# Single replacements in a minibinder against a Pseudomonadota monooxygenase

The target, a monooxygenase from Pseudomonadota or possibly one domain of it: MRVLLQVDFVFSPDALTGEALPAPLLALADSINREPGFVWKVWTFSEAAGRSGGVYLFENRACAEQYLAMHWLRLSEMGATDIRSIIFDISEPLSLINHAPIA

The starting minibinder, 76 residues long: ASEAEKRRTERMIRALERSLIPGSKKERRLERAVEAARGDEERYRELRKRLHGTRGMKNLGRSFLRNARKERAANQ

This is the structural model for those sequences.
């Protein structure tokens, strides 16, 4: 069953709002496409909250957990603080009524 | 690794290498701005956040560069 991984943390969001995206973020985005069970990601940020993050769809909970464990350490090494995460089960019937791209 | 994958790796290495000098320049500029903002607590804190993010981005780039260079060497 596909799951939704939500992650957010304190990190400067200005790298996500410019027209010229930093090469390290482009490399990170490219690498995520090859993670086991990865389906898609929406990159998120809030200037008001001073937080960055992502919402990911994974094929199953085990894949999301494996990715989160590695990525948590990577975020910490990047200097991100106050890292929050939840892996959600998805209500497919309700989500599909609202046209969520979960299938 | 396919030829398309080898080309992608080479493009990534070049992009990461090109980012090193501007990244270091931005870091030094922010270090100076942080020091100049002492006495203005709100601006000081904002600039330190940007400096922290800039350093984190630089470290991420170095990590991916190291990995991409290993991959290129393994393909030779």

The target's site centers on a nonpolar patch that includes F11, P24, L25, A27, L28 and M78, bordered by charged residues such as D14, D30, R34 and E77. The binder meets it with two helices. All structures and outcomes here are computed predictions, untested by experiment.

Each candidate makes one replacement in the parent sequence, meaning the best design so far.

## Candidate 1: E41S

Binder E41, in the second helix, has no stable contact with the target. True or false: the E41S variant and the parent sequence bind about equally?

Prediction: True, about equally. Serine makes no lasting contact either, which probably explains the tie. The parent sequence stays.

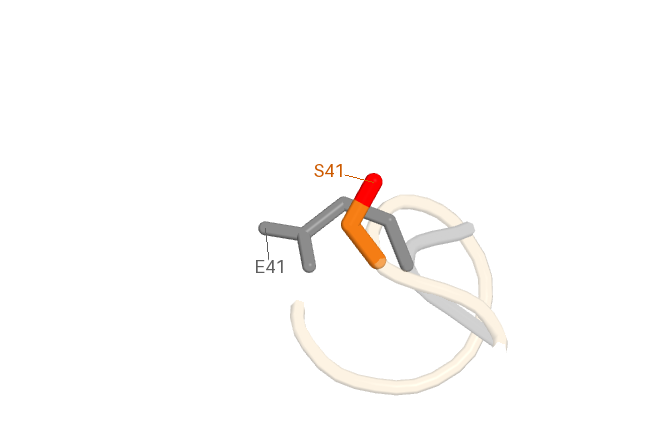
E41S is shown with the old side chain gray and the new one orange; target residues, otherwise blue, are too distant to appear. Here and below, any dashes link polar atoms that lie close in one sampled model; a bond that most other predictions lack is treated as absent in the text.

## Candidate 2: F64M

Binder F64, in the second helix, rests against target A27, L28 and S31. Does F64M make the binder stickier?

Prediction: Yes, it is modelled as far stickier. Methionine keeps A27 and L28 but leaves S31. Elsewhere, binder N59 gains a hydrogen bond to the backbone of target E77, and binder E71 forms a salt bridge with target R34. A slimmer, flexible side chain may let the helix settle better than a rigid ring does. F64M is carried forward.

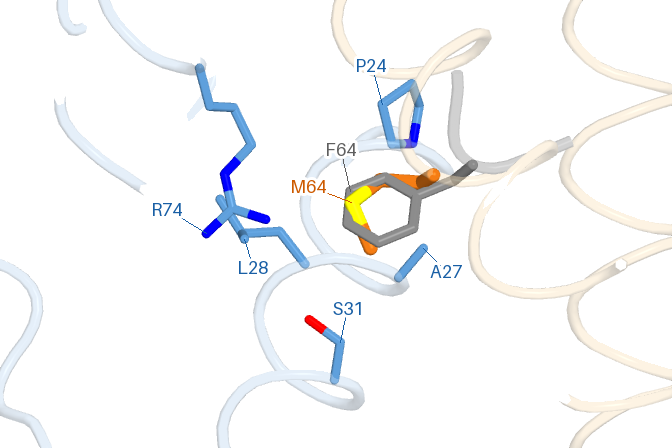
F64M is shown with target P24, A27, L28, S31 and R74.

## Candidate 3: E41S alongside M64

Binder E41 still lacks a steady target partner. If E41S is introduced into the new parent sequence, does binding go down?

Prediction: No, computed binding holds steady. Serine again stays out of the interface, and the replacement is not kept.

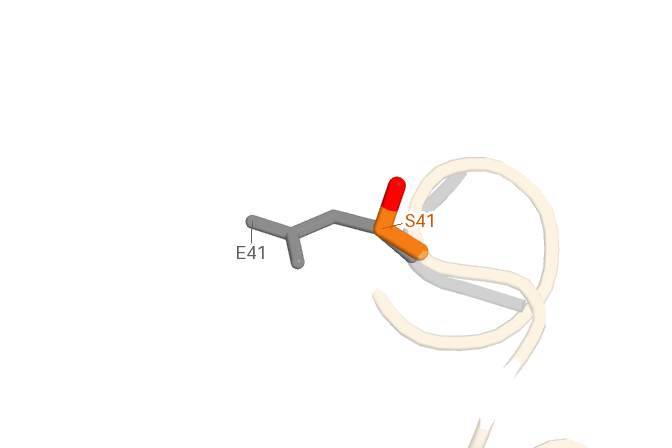
E41S is shown with no target residue near enough to draw.

## Candidate 4: M64Q

Binder M64 lies against target A27 and L28. Is M64Q likely to harm binding?

Prediction: Yes, it is expected to be harmful. Glutamine reaches the same residues and is similar in length, but its polar amide probably suits these nonpolar partners less well than methionine's thioether. M64 stays.

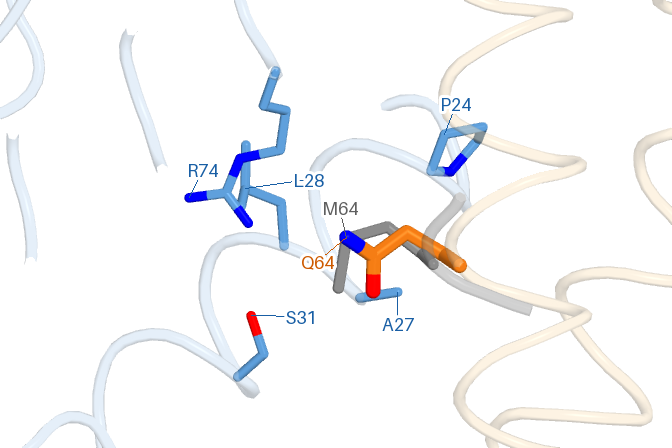
M64Q appears beside target P24, A27, L28, S31 and R74.

## Candidate 5: L60M

Binder L60, in the second helix, nestles among target P24, L28, R74 and M78. What does L60M do to the interaction?

Prediction: It loosens the modelled interaction. Methionine touches the same residues, so the contacts alone do not explain the loss. Branched leucine may fit this space more closely and give up less freedom on binding. L60 is retained.

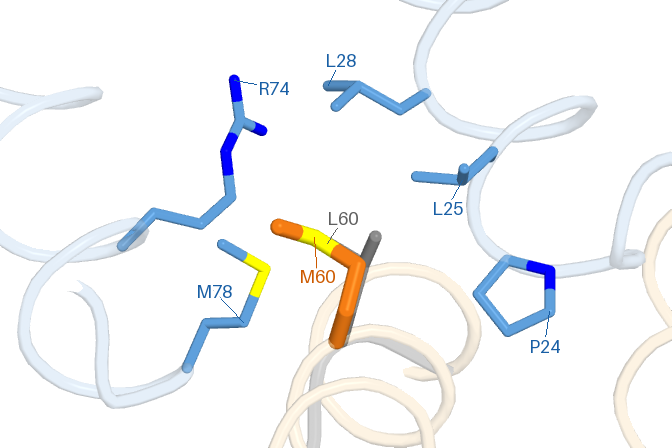
L60M is drawn among target P24, L25, L28, R74 and M78.

## Candidate 6: S63Q

Binder S63, in the second helix, only grazes target R74. Does S63Q raise, lower or preserve binding?

Prediction: It lowers predicted binding. Glutamine lies against R74 and hydrogen-bonds to target E77, while binder L16 picks up contact with target P24. These gains do not account for the result, though confining a long polar side chain might cost more than it returns. S63 stays.

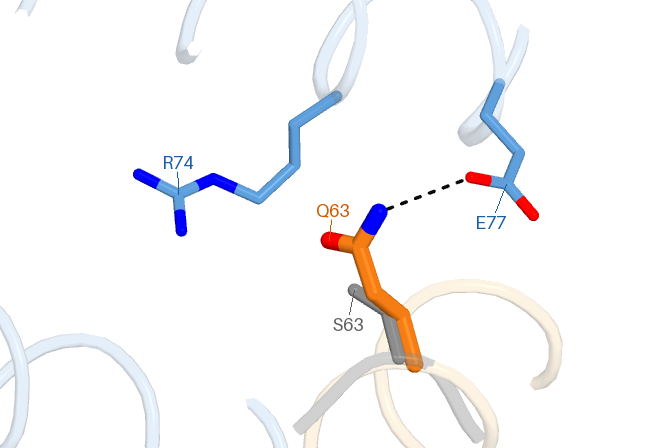
S63Q is shown next to target R74 and E77.

## Candidate 7: G53I

Binder G53, in the second helix, makes only faint contact with target F11. True or false: the G53I variant and the parent sequence bind about equally?

Prediction: False; the variant is predicted to bind better. Isoleucine presses against target S12. Binder K49 also meets S12 and forms a salt bridge with target D14, and binder L16 gains contact with target P24. The added side chain may fill space at this edge of the site, and replacing glycine may steady the helix. G53I joins the parent sequence.

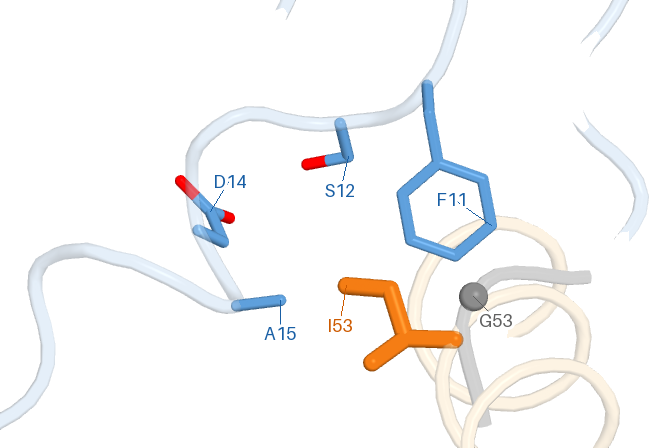
G53I appears with target F11, S12, D14 and A15.

## Candidate 8: S2T

Binder S2 sits in a loop at the start of the chain, without a lasting target contact. Does S2T make the binder stickier?

Prediction: No, it is modelled as about equally sticky. Threonine finds no partner either, and so mild a change outside the interface probably matters little. The parent sequence is unchanged.

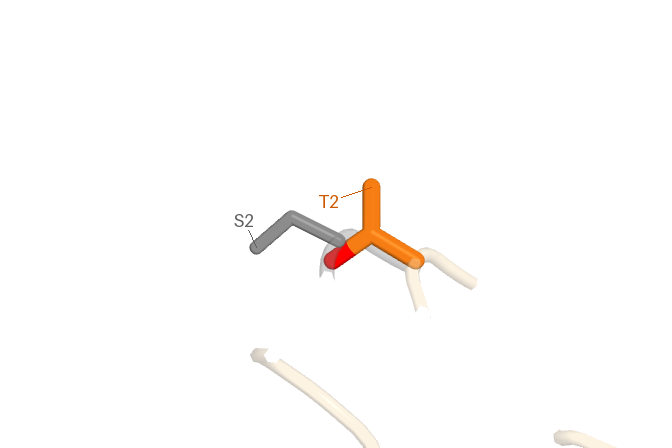
S2T is shown with no target residue within drawing range.

## Candidate 9: L60A

Binder L60 now touches target P24, L25, L28, R74 and M78. If L60A is introduced, does binding go down?

Prediction: Yes, computed binding drops sharply. Alanine reaches only M78. Binder L16 and M57 both lose target P24, and M57 also loses target M78. Shortening the side chain probably leaves a hollow in the middle of the interface and unsettles its neighbors. L60 stays.

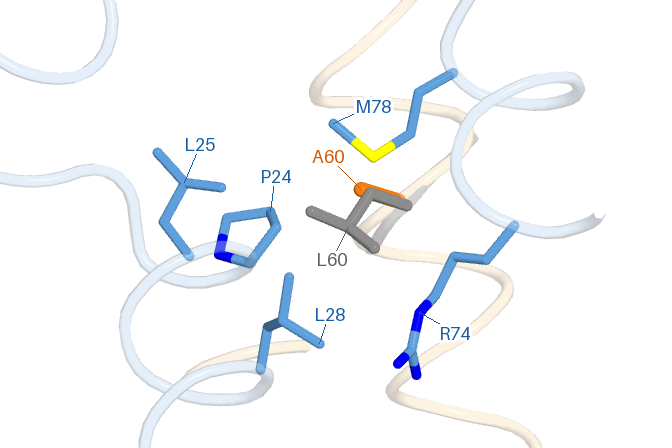
L60A is shown among target P24, L25, L28, R74 and M78.

## Candidate 10: M57V

Binder M57, in the second helix, spans target F11, P22, P24, L25 and M78. Is M57V likely to harm binding?

Prediction: Yes, it is expected to be very harmful. Valine keeps only target P22 and P24, and binder K49 loses target S12. Although nonpolar, valine seems too short to cover this stretch, and its branching near the backbone is less suited to a helix. M57 is retained.

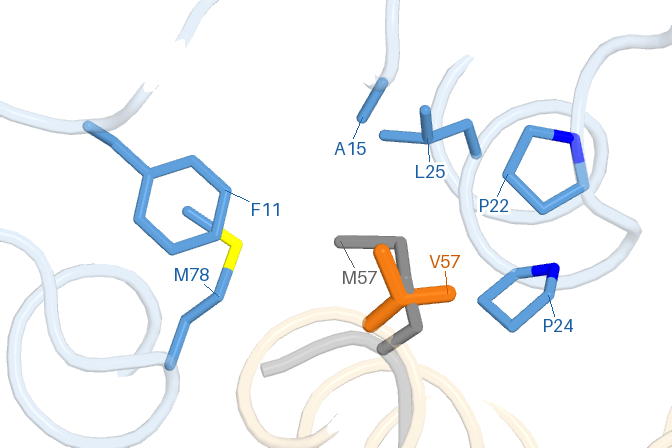
M57V is drawn with target F11, A15, P22, P24, L25 and M78.

## Candidate 11: P22D

The binder's own P22, in the first helix, makes no stable target contact. What does P22D do to the interaction?

Prediction: It tightens the modelled interaction. Aspartate has no steady partner on the target either, so contacts offer no explanation. Proline restricts the backbone and lacks an amide hydrogen, so replacing it may help the binder's fold, though the added charge could also matter. P22D is carried forward.

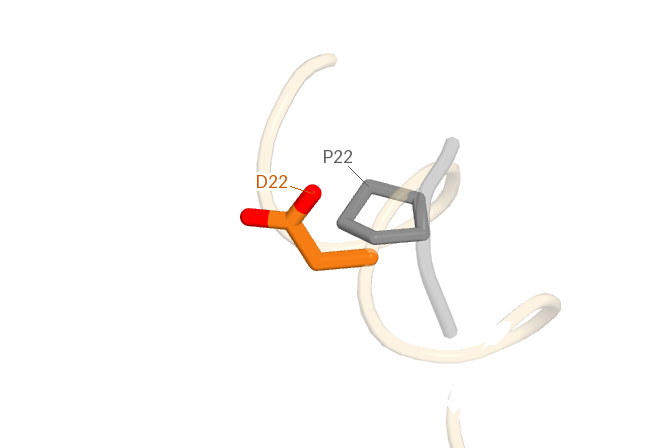
Binder P22D is shown with no target residue close enough to include.

## Candidate 12: M64W

Binder M64 still rests on target A27 and L28. Does M64W raise, lower or preserve binding?

Prediction: It greatly lowers predicted binding. Tryptophan touches A27, L28 and target S31, as phenylalanine does in the starting design. Binder R8 loses its salt bridge to target D30, and binder M57 and N59 lose their packing against target P24 and E77, respectively. Both aromatic residues fare far worse than methionine, suggesting that a bulky ring props the helix out of position. M64 stays.

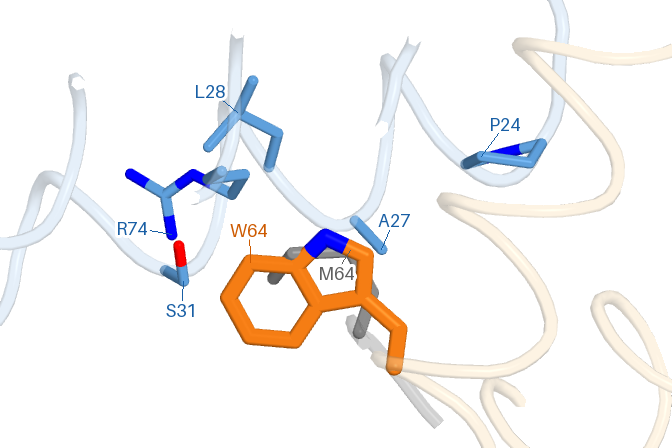
M64W appears with target P24, A27, L28, S31 and R74.

## Candidate 13: L16K

Binder L16, in the first helix, covers target P24 and A27. True or false: the L16K variant and the parent sequence bind about equally?

Prediction: False; the variant is predicted to bind far worse. Lysine holds no steady contact. Binder M12 loses target A27, while binder R8 loses its salt bridge to target D30 and is no longer near target R34. A charge facing this nonpolar surface probably loosens the first helix's hold. L16 is kept.

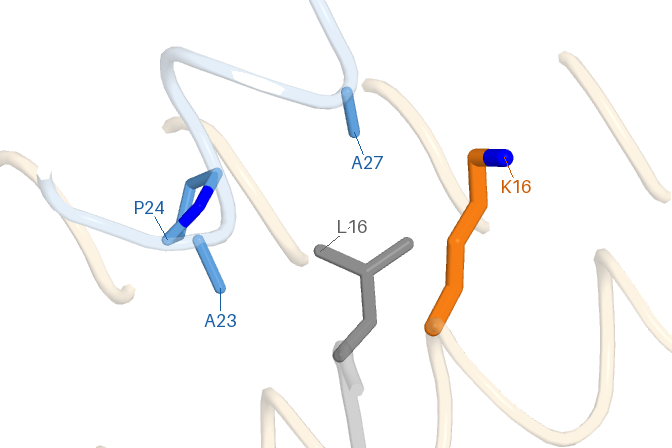
L16K is shown with target A23, P24 and A27.

## Candidate 14: R8M

Binder R8, in the first helix, forms a salt bridge with target D30 but also sits near the positive charge of target R34. Does R8M make the binder stickier?

Prediction: No, it is modelled as about equally sticky. Methionine makes no lasting contact. An attraction and a repulsion disappear together, and their effects may roughly cancel. The parent sequence keeps R8.

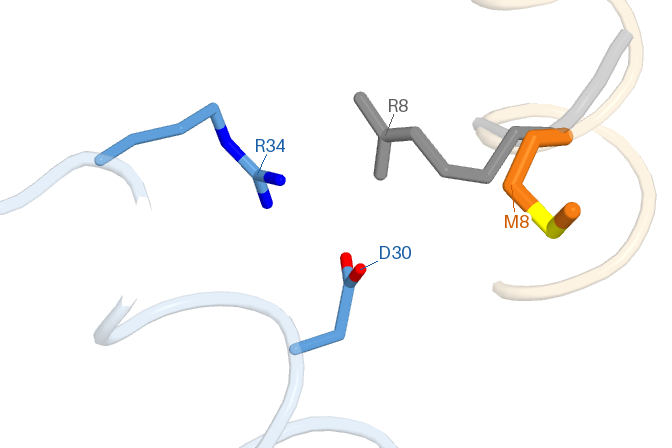
R8M is drawn with target D30 and R34.

## Candidate 15: L16Y

Binder L16 sits against target P24 and A27 in the parent sequence. If L16Y is introduced, does binding go down?

Prediction: Yes, computed binding drops. Tyrosine merely brushes target A27 and S31. Binder R8 trades its salt bridge with target D30 for packing against target R34, and binder I53 gains target D14 and A15. Binder M12 loses target A27, and binder H52 loses target F11. Such scattered changes suggest that the large ring shifts the whole binder into a poorer fit. L16 stays.

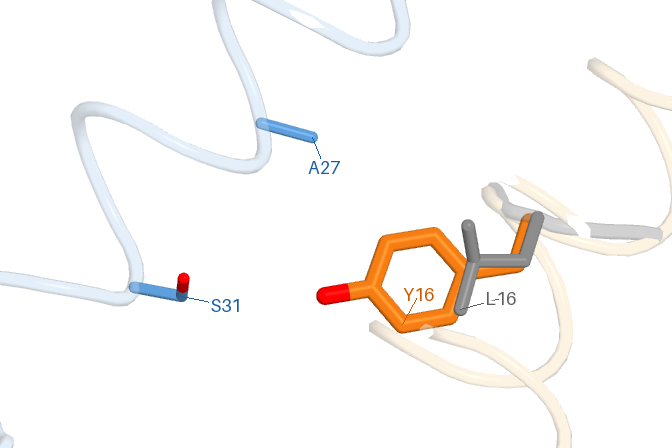
L16Y is shown with target A27 and S31, with the old binder overlaid on the new pose.

## Candidate 16: H52K

Binder H52, in the second helix, lies against target F11 and G79 and hydrogen-bonds to the G79 backbone. Is H52K likely to harm binding?

Prediction: Yes, it is expected to be harmful. Lysine only skims G79, without the hydrogen bond or the F11 contact, and binder M57 loses target P24. Histidine's compact ring probably supplies a flat surface and a well-placed polar group that flexible lysine cannot match. H52 is retained.

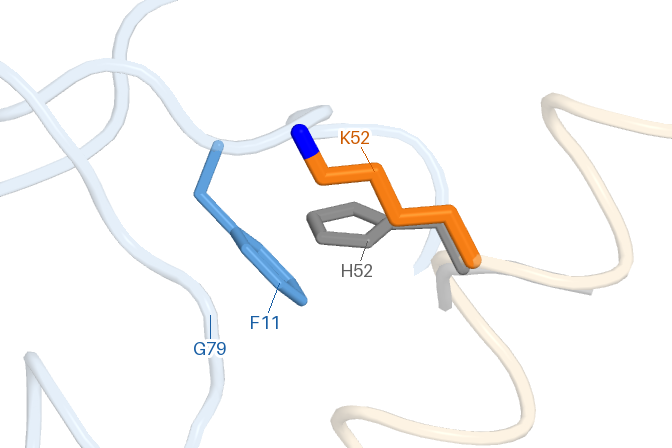
H52K appears beside target F11 and G79.

## Candidate 17: G56Y

Binder G56, in the second helix, lightly contacts target F11 and M78. What does G56Y do to the interaction?

Prediction: It greatly loosens the modelled interaction. Tyrosine meets target F11, M78, G79 and A80, while binder I53 gains F11 and binder N59 gains M78. However, binder M57 loses target P24 and M78, and N59 no longer rests against target E77. Glycine probably lets the helix approach closely, whereas tyrosine acts as a wedge despite its extra contacts. G56 stays.

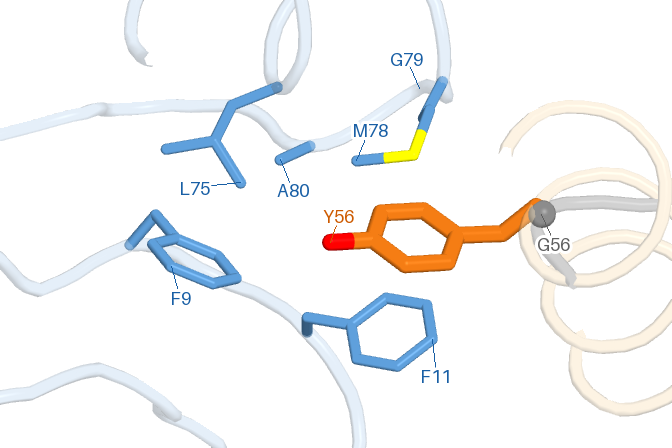
G56Y is shown with target F9, F11, L75, M78, G79 and A80.

## Which design ranks highest?

Candidate 11, which combines F64M, G53I and P22D, is the best overall. It is predicted to bind far better than the starting design, and its interface is modelled with confidence.

Its sequence: ASEAEKRRTERMIRALERSLIDGSKKERRLERAVEAARGDEERYRELRKRLHITRGMKNLGRSMLRNARKERAANQ

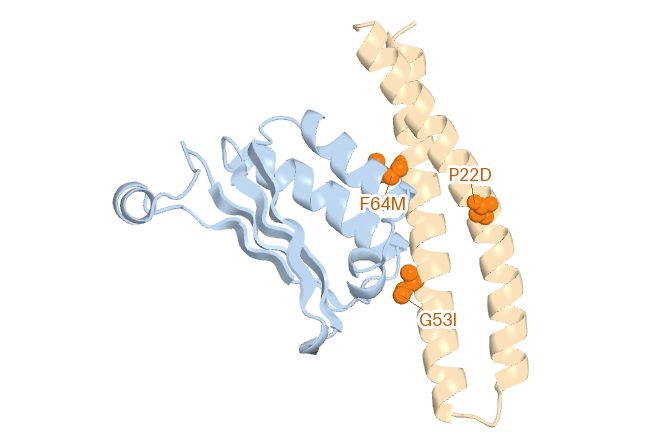
The whole final complex shows the target in pale blue and the binder in pale orange, with side chains that differ from the start as orange spheres.

## What does this target want from a binder?

The predictions favor a closely fitted nonpolar core. Binder M57 supplies a long side chain reaching target F11, P24, L25 and M78, while binder L60 does better than either methionine or alanine. Binder L16 covers target P24 and A27, where lysine and tyrosine both fall short. At binder position 64, slender, nonpolar methionine outperforms glutamine and, by a wide margin, phenylalanine and tryptophan.

Around that core, the predictions favor the binder's H52 with its hydrogen bond to target G79, isoleucine over glycine at 53, and the small G56 and S63 over the larger residues tried. Outside the interface, they prefer aspartate to proline at binder position 22, while S2T and E41S make little difference.

At the rim, binder K49, N59 and E71 pair with target D14, E77 and R34, respectively, although no candidate tests them directly. Binder R8 appears dispensable despite its salt bridge.

The predictions argue against shortening the core side chains, making them polar or charged, or placing bulky rings at binder positions 16, 56 and 64. Added contacts alone do not ensure better predicted binding, especially when they come at the expense of the core.